The target was a peptidase M41 domain-containing protein from Actinomycetes.

Target sequence: MTDRIRACAEHEAGHAVVARALGYHVHTIHVGQDGSGYTAWDYSRAPHDHRAAITAAGDVAARTLGTTPYLDLACDDLARFEADHGLEALWSANRLAERLLTLHKTAVFRLASRLTEHRTLTFP

Starting nanobody, numbered sequentially like the target: QVQLVESGGGLVRTGGSLRLSCAASGSADEVFATKWYRQAPGLQREWIATINIFGETDYASSVEGRFTGSRENEETVYLYLNNLEPEDTAVYYCEVRLDNNAKDYWGQGTQVTVSS

All structures and outcomes here came from computational prediction rather than measurement, and real binding may differ.

## Mutant 1: N100Y

N100, in the binder's CDR3, only grazed target R114. Against the starting design, N100Y was predicted to give a poorer binder. The model could not place the mutant confidently, perhaps because the ring was too bulky here.

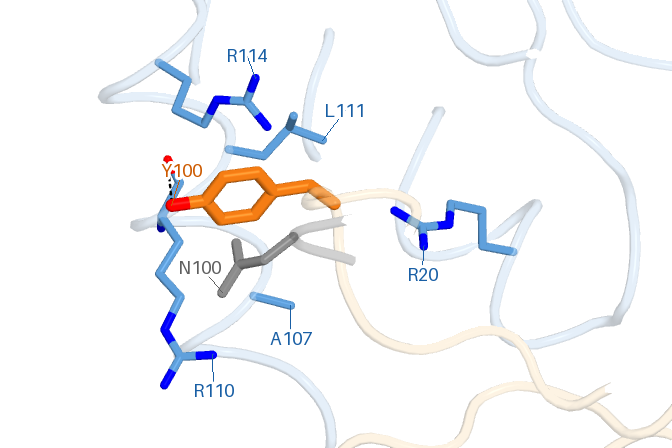
N100Y near target A107, R110 and R114, with the old side chain gray, the new one orange and target residues blue. Here and below, any dashes link polar atoms that lie close in one sampled model; some don't hold up in repeat predictions, and the text doesn't count them.

## Mutant 2: D99L, N100L, A102G

In CDR3, D99 lay against target A107, formed a salt bridge with R110 and made a backbone hydrogen bond to R114. N100 and A102 brushed target R114 and F123, respectively. In our computational screen, these edits were predicted to weaken binding. No reliable pose emerged. Removing an acid from an arginine-rich surface may have contributed.

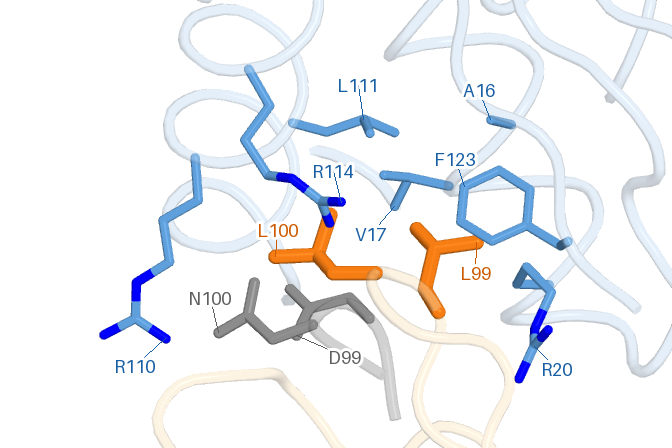
D99L and N100L with target R20, R110, R114 and F123.

## Mutant 3: V31P, I53V, F54L

V31 in CDR1 skimmed target H104. In CDR2, I53 rested on target A21 and L100, and F54 on L96, R99 and L100. The variant was thought to be better able to bind, and became the best design so far.

P31 made a backbone hydrogen bond to target H104. V53 still touched target A21 and now formed a backbone-to-backbone hydrogen bond with it, while L54 sat against target L22 and L96. Smaller hydrophobic side chains may have let CDR2 settle closer, even though binder E56 now neared the like-charged target D49. No edit could be credited alone.

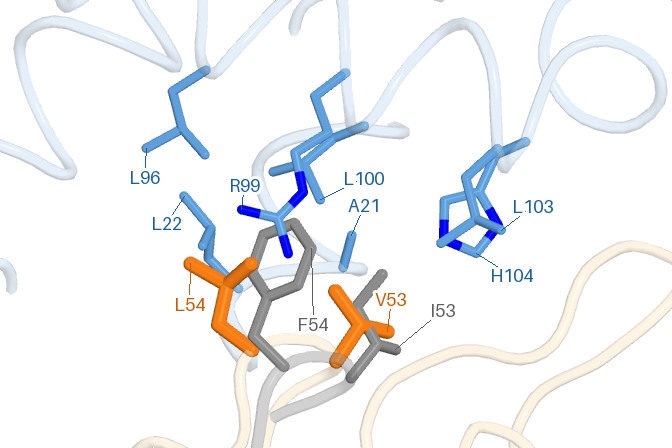
F54L and I53V with target A21, L22, L96 and L100.

## Mutant 4: E30G

E30 in CDR1 lay against target T106 and A107 and hydrogen-bonded to the A107 backbone. Against the best design so far, E30G was predicted to leave binding about the same, and it was not kept. Glycine only grazed target L103, and binder F32 left target H104. The glutamate's contacts apparently added little.

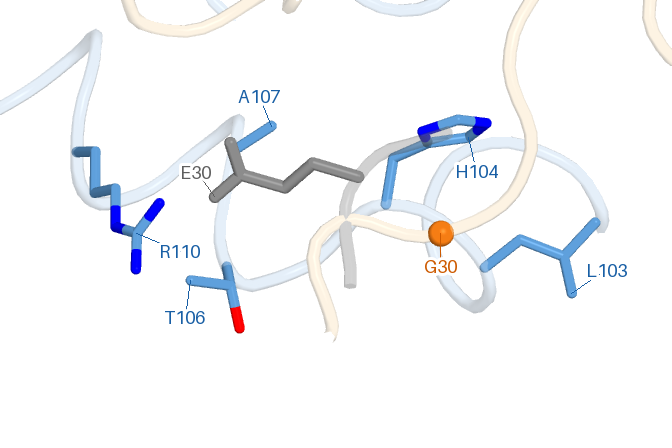
E30G with target L103, T106 and A107.

## Mutant 5: E30Y, L54Y, E56Y

E30 touched target T106 and A107, and L54 touched L22 and L96. E56, in CDR2, hydrogen-bonded to target H50 near D49. Our screen predicted that these tyrosines would greatly weaken binding. The mutant had no dependable pose. The rings may have crowded the interface, but their effects could not be separated.

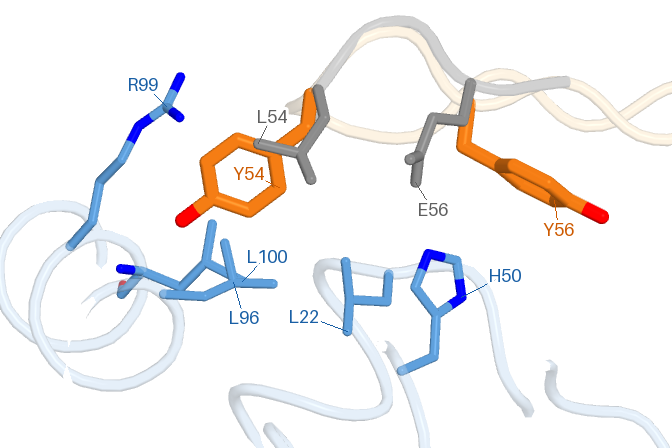
E56Y and L54Y laid onto the earlier design's pose, with target L22, H50 and L96.

## Mutant 6: R97F

R97 in CDR3 sat close to another positive charge, target R20. The R97F variant was thought to be far better able to bind, and was carried forward.

F97 packed against target R20 and F123. The edit probably replaced repulsion with a favorable contact, since an aromatic ring can lie along an arginine side chain. Binder N100 traded its backbone hydrogen bond to target R114 for a bond to the A107 backbone, and binder F32 lost target H104.

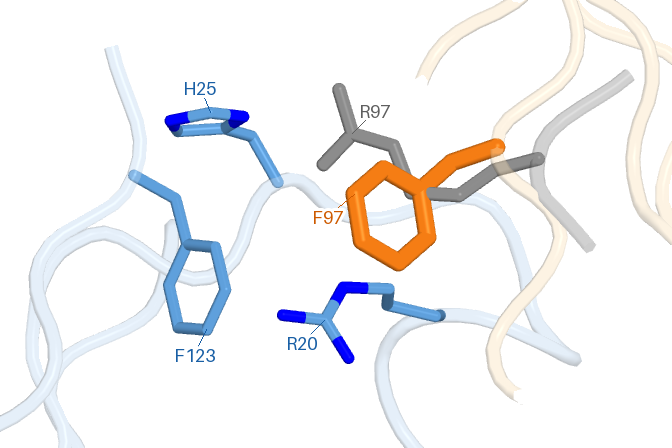
R97F with target R20, H25 and F123.

## Mutant 7: P31Y, K35R, D58Y

In CDR1, P31 rested on target L103 and H104, and K35 lightly touched G23, Y24 and H25. D58 in CDR2 formed a salt bridge with target R45. Against the best design so far, these edits were predicted to give a far poorer binder.

The pose shifted. Y31 found no stable partner, R35 stayed marginal, and Y58 lay against target H50 instead of R45. Binder F32 regained target H104, but binder L54, F97 and D99 lost target L96, F123 and R20, respectively. Losing salt bridges plausibly contributed.

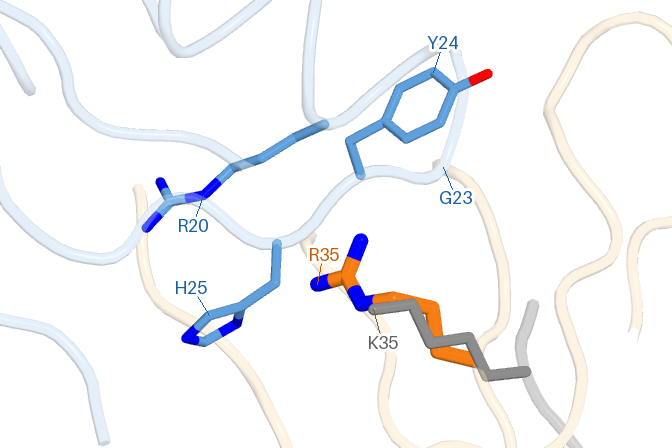
K35R with target G23, Y24 and H25.

## Mutant 8: P31L, A33V, N52T

P31 contacted target L103 and H104, and A33 in CDR1 brushed R20, A21 and G23. N52 in CDR2 lay against target L22 and hydrogen-bonded to its backbone. In our screen, the combination was predicted to weaken binding sharply. Its placement was uncertain. Altered loop shape or loss of the asparagine's bond could have been responsible.

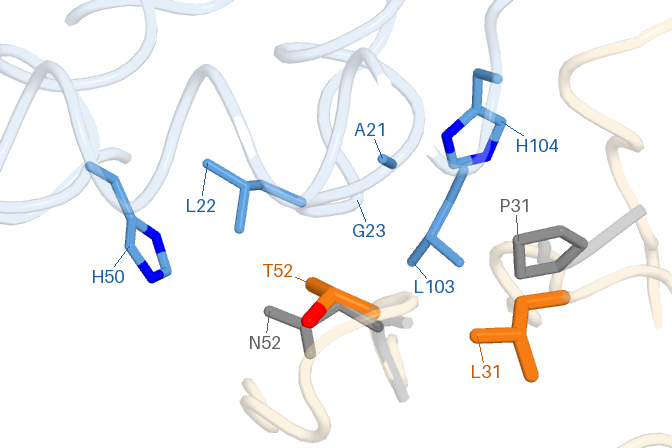
N52T and P31L laid onto the earlier design's pose, with target L22, L103 and H104.

## Mutant 9: D58H

D58 paired with target R45. The D58H variant was thought to be far less able to bind. H58 made no lasting contact. Histidine lacks the negative charge, so this single edit suggested that the salt bridge mattered, consistent with the earlier mutant containing D58Y.

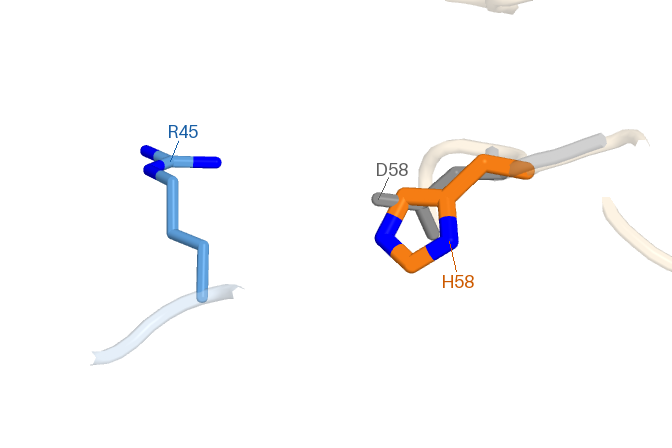
D58H with target R45.

## Mutant 10: A102F

A102 in CDR3 just reached target R114. Against the best design so far, A102F was predicted to give a better binder, and it was kept.

F102 nestled among target A16, V17, R20, V26, I29, L111 and F123, apparently filling a largely hydrophobic pocket that alanine was too small to occupy. Binder K35 engaged target H25 and the G23 backbone, and binder Y59 made a backbone hydrogen bond to target R45. Binder L54 and F97 gave up target L96 and F123, respectively.

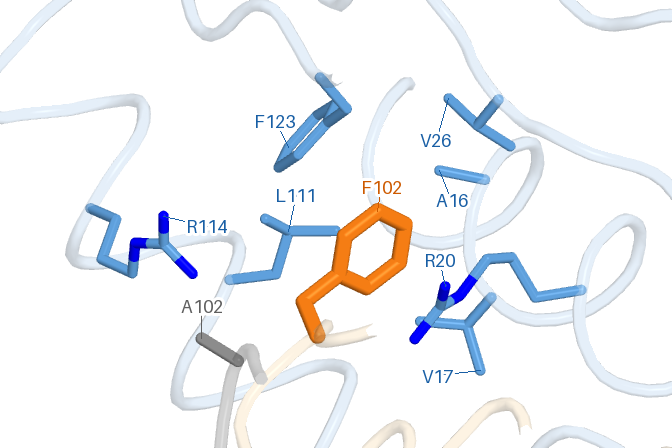
A102F with target A16, V17, V26, L111 and F123.

## Mutant 11: N52D, F97Y, N100H

N52 touched target L22, and F97 lay against R20, G23, Y24 and H25. N100 contacted target T106 and hydrogen-bonded with A107 and R110. Our screen predicted much weaker binding for these edits. The model did not settle on a pose. A new charge beside leucine, an added hydroxyl or a ring at position 100 could each have interfered.

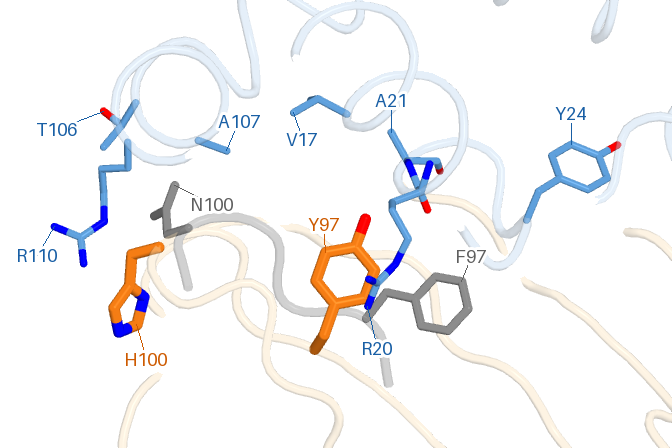
F97Y and N100H with target R20, Y24, T106 and R110.

## Mutant 12: L54D, Y59I, L98K

L54 rested on target L100. Y59 in CDR2 and L98 in CDR3 made backbone hydrogen bonds to target R45 and R20, respectively. This variant was thought to be much less able to bind. No trustworthy pose was found. Aspartate on a leucine patch and lysine near an arginine were both plausible causes.

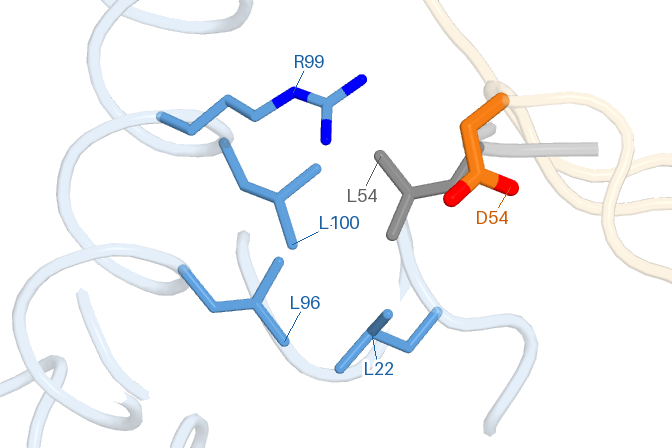
L54D laid onto the earlier design's pose, with target L22, L96 and L100.

## Mutant 13: A28I

A28 in CDR1 had no consistent target contact. Against the best design so far, A28I was predicted to give a far poorer binder.

I28 made none either. Binder F32 gained target R20 and H104, while binder P31, K35 and Y59 lost target H104, H25 and R45, respectively. Direct contacts did not explain the result, though the larger side chain may have reshaped CDR1.

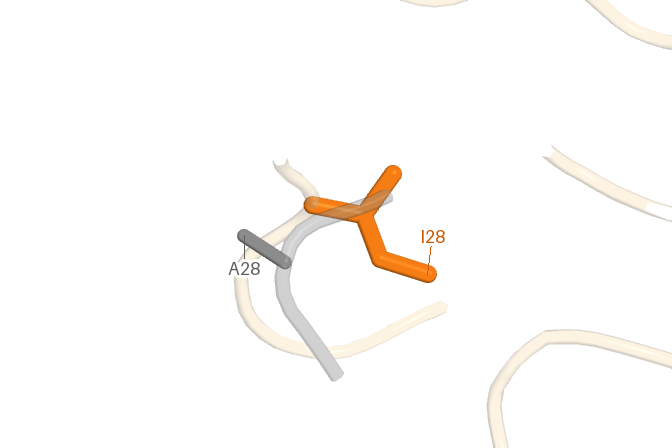
A28I, with no target residue close enough to be drawn.

## Mutant 14: N100D

N100 touched target T106, hydrogen-bonded to the A107 backbone and used its own backbone to bond with R110. In our screen, N100D was predicted to leave binding essentially unchanged, and it was not adopted.

D100 only skimmed target R110. Binder D99 picked up target H104 and A107 but lost its R20 salt bridge, while binder P31 and F102 lost target H104 and I29, respectively. Gains and losses may have balanced, with aspartate tolerated because it is close to asparagine in size.

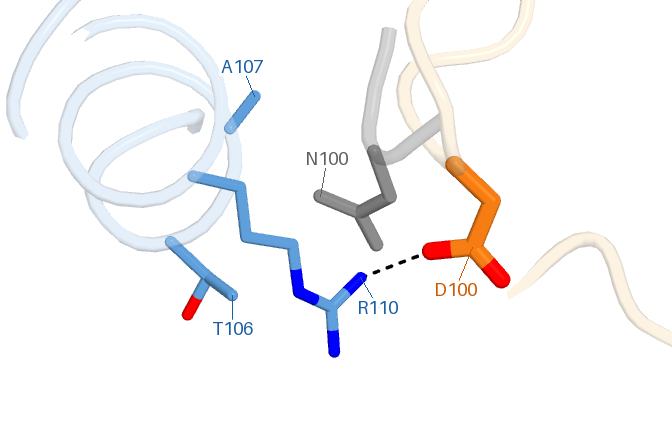
N100D with target T106, A107 and R110.

## Mutant 15: N101D

N101 in CDR3 hydrogen-bonded to target R110 and, through its backbone, to R114. The N101D variant was thought to be about as able to bind, and was set aside. D101 kept only the R114 bond. The new charge formed no salt bridge, which may explain the lack of benefit.

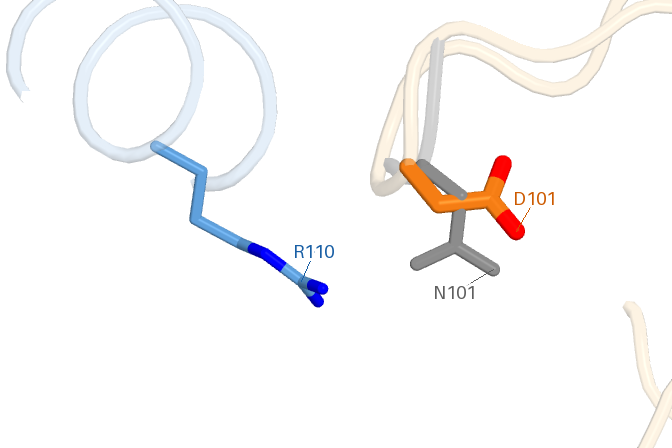
N101D with target R110.

## Mutant 16: A33P

A33 brushed target R20, A21 and G23. Against the best design so far, A33P was predicted to give a poorer binder. P33 packed against target A21, but binder P31 lost target H104, and binder K35 and E95 lost interactions with target H25. Proline's constrained backbone may have displaced its neighbors.

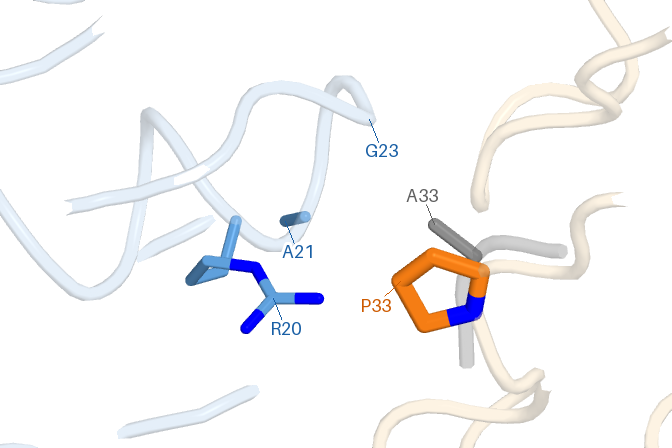
A33P with target R20, A21 and G23.

## The final design and what the target favors

The best design overall was mutant 10, carrying V31P, I53V, F54L, R97F and A102F. It was predicted to bind far better than the start, with a confidently modelled interface.

Final sequence: QVQLVESGGGLVRTGGSLRLSCAASGSADEPFATKWYRQAPGLQREWIATINVLGETDYASSVEGRFTGSRENEETVYLYLNNLEPEDTAVYYCEVFLDNNFKDYWGQGTQVTVSS

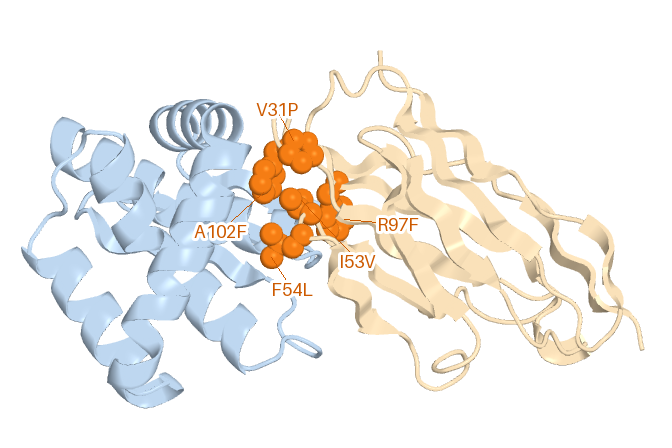
The whole final complex, with the target pale blue, the binder pale orange and side chains that differ from the start as orange spheres.

The predictions favored phenylalanine at binder position 97, against target R20, and at 102, in the pocket around target V17, V26, L111 and F123. They also favored an acid at binder 58, facing target R45. Binder D99 and D104 formed salt bridges with target R20, though neither was tested alone.

Compact hydrophobic residues at binder 53 and 54 suited target A21 and L100, and proline at 31 suited target H104, but these were supported only as a group. Small polar residues served at binder 100 and 101, where aspartate added nothing.

The predictions argued against a positive charge at binder 97, losing the acid at 58, bulky residues at 100, isoleucine at 28 and proline at 33.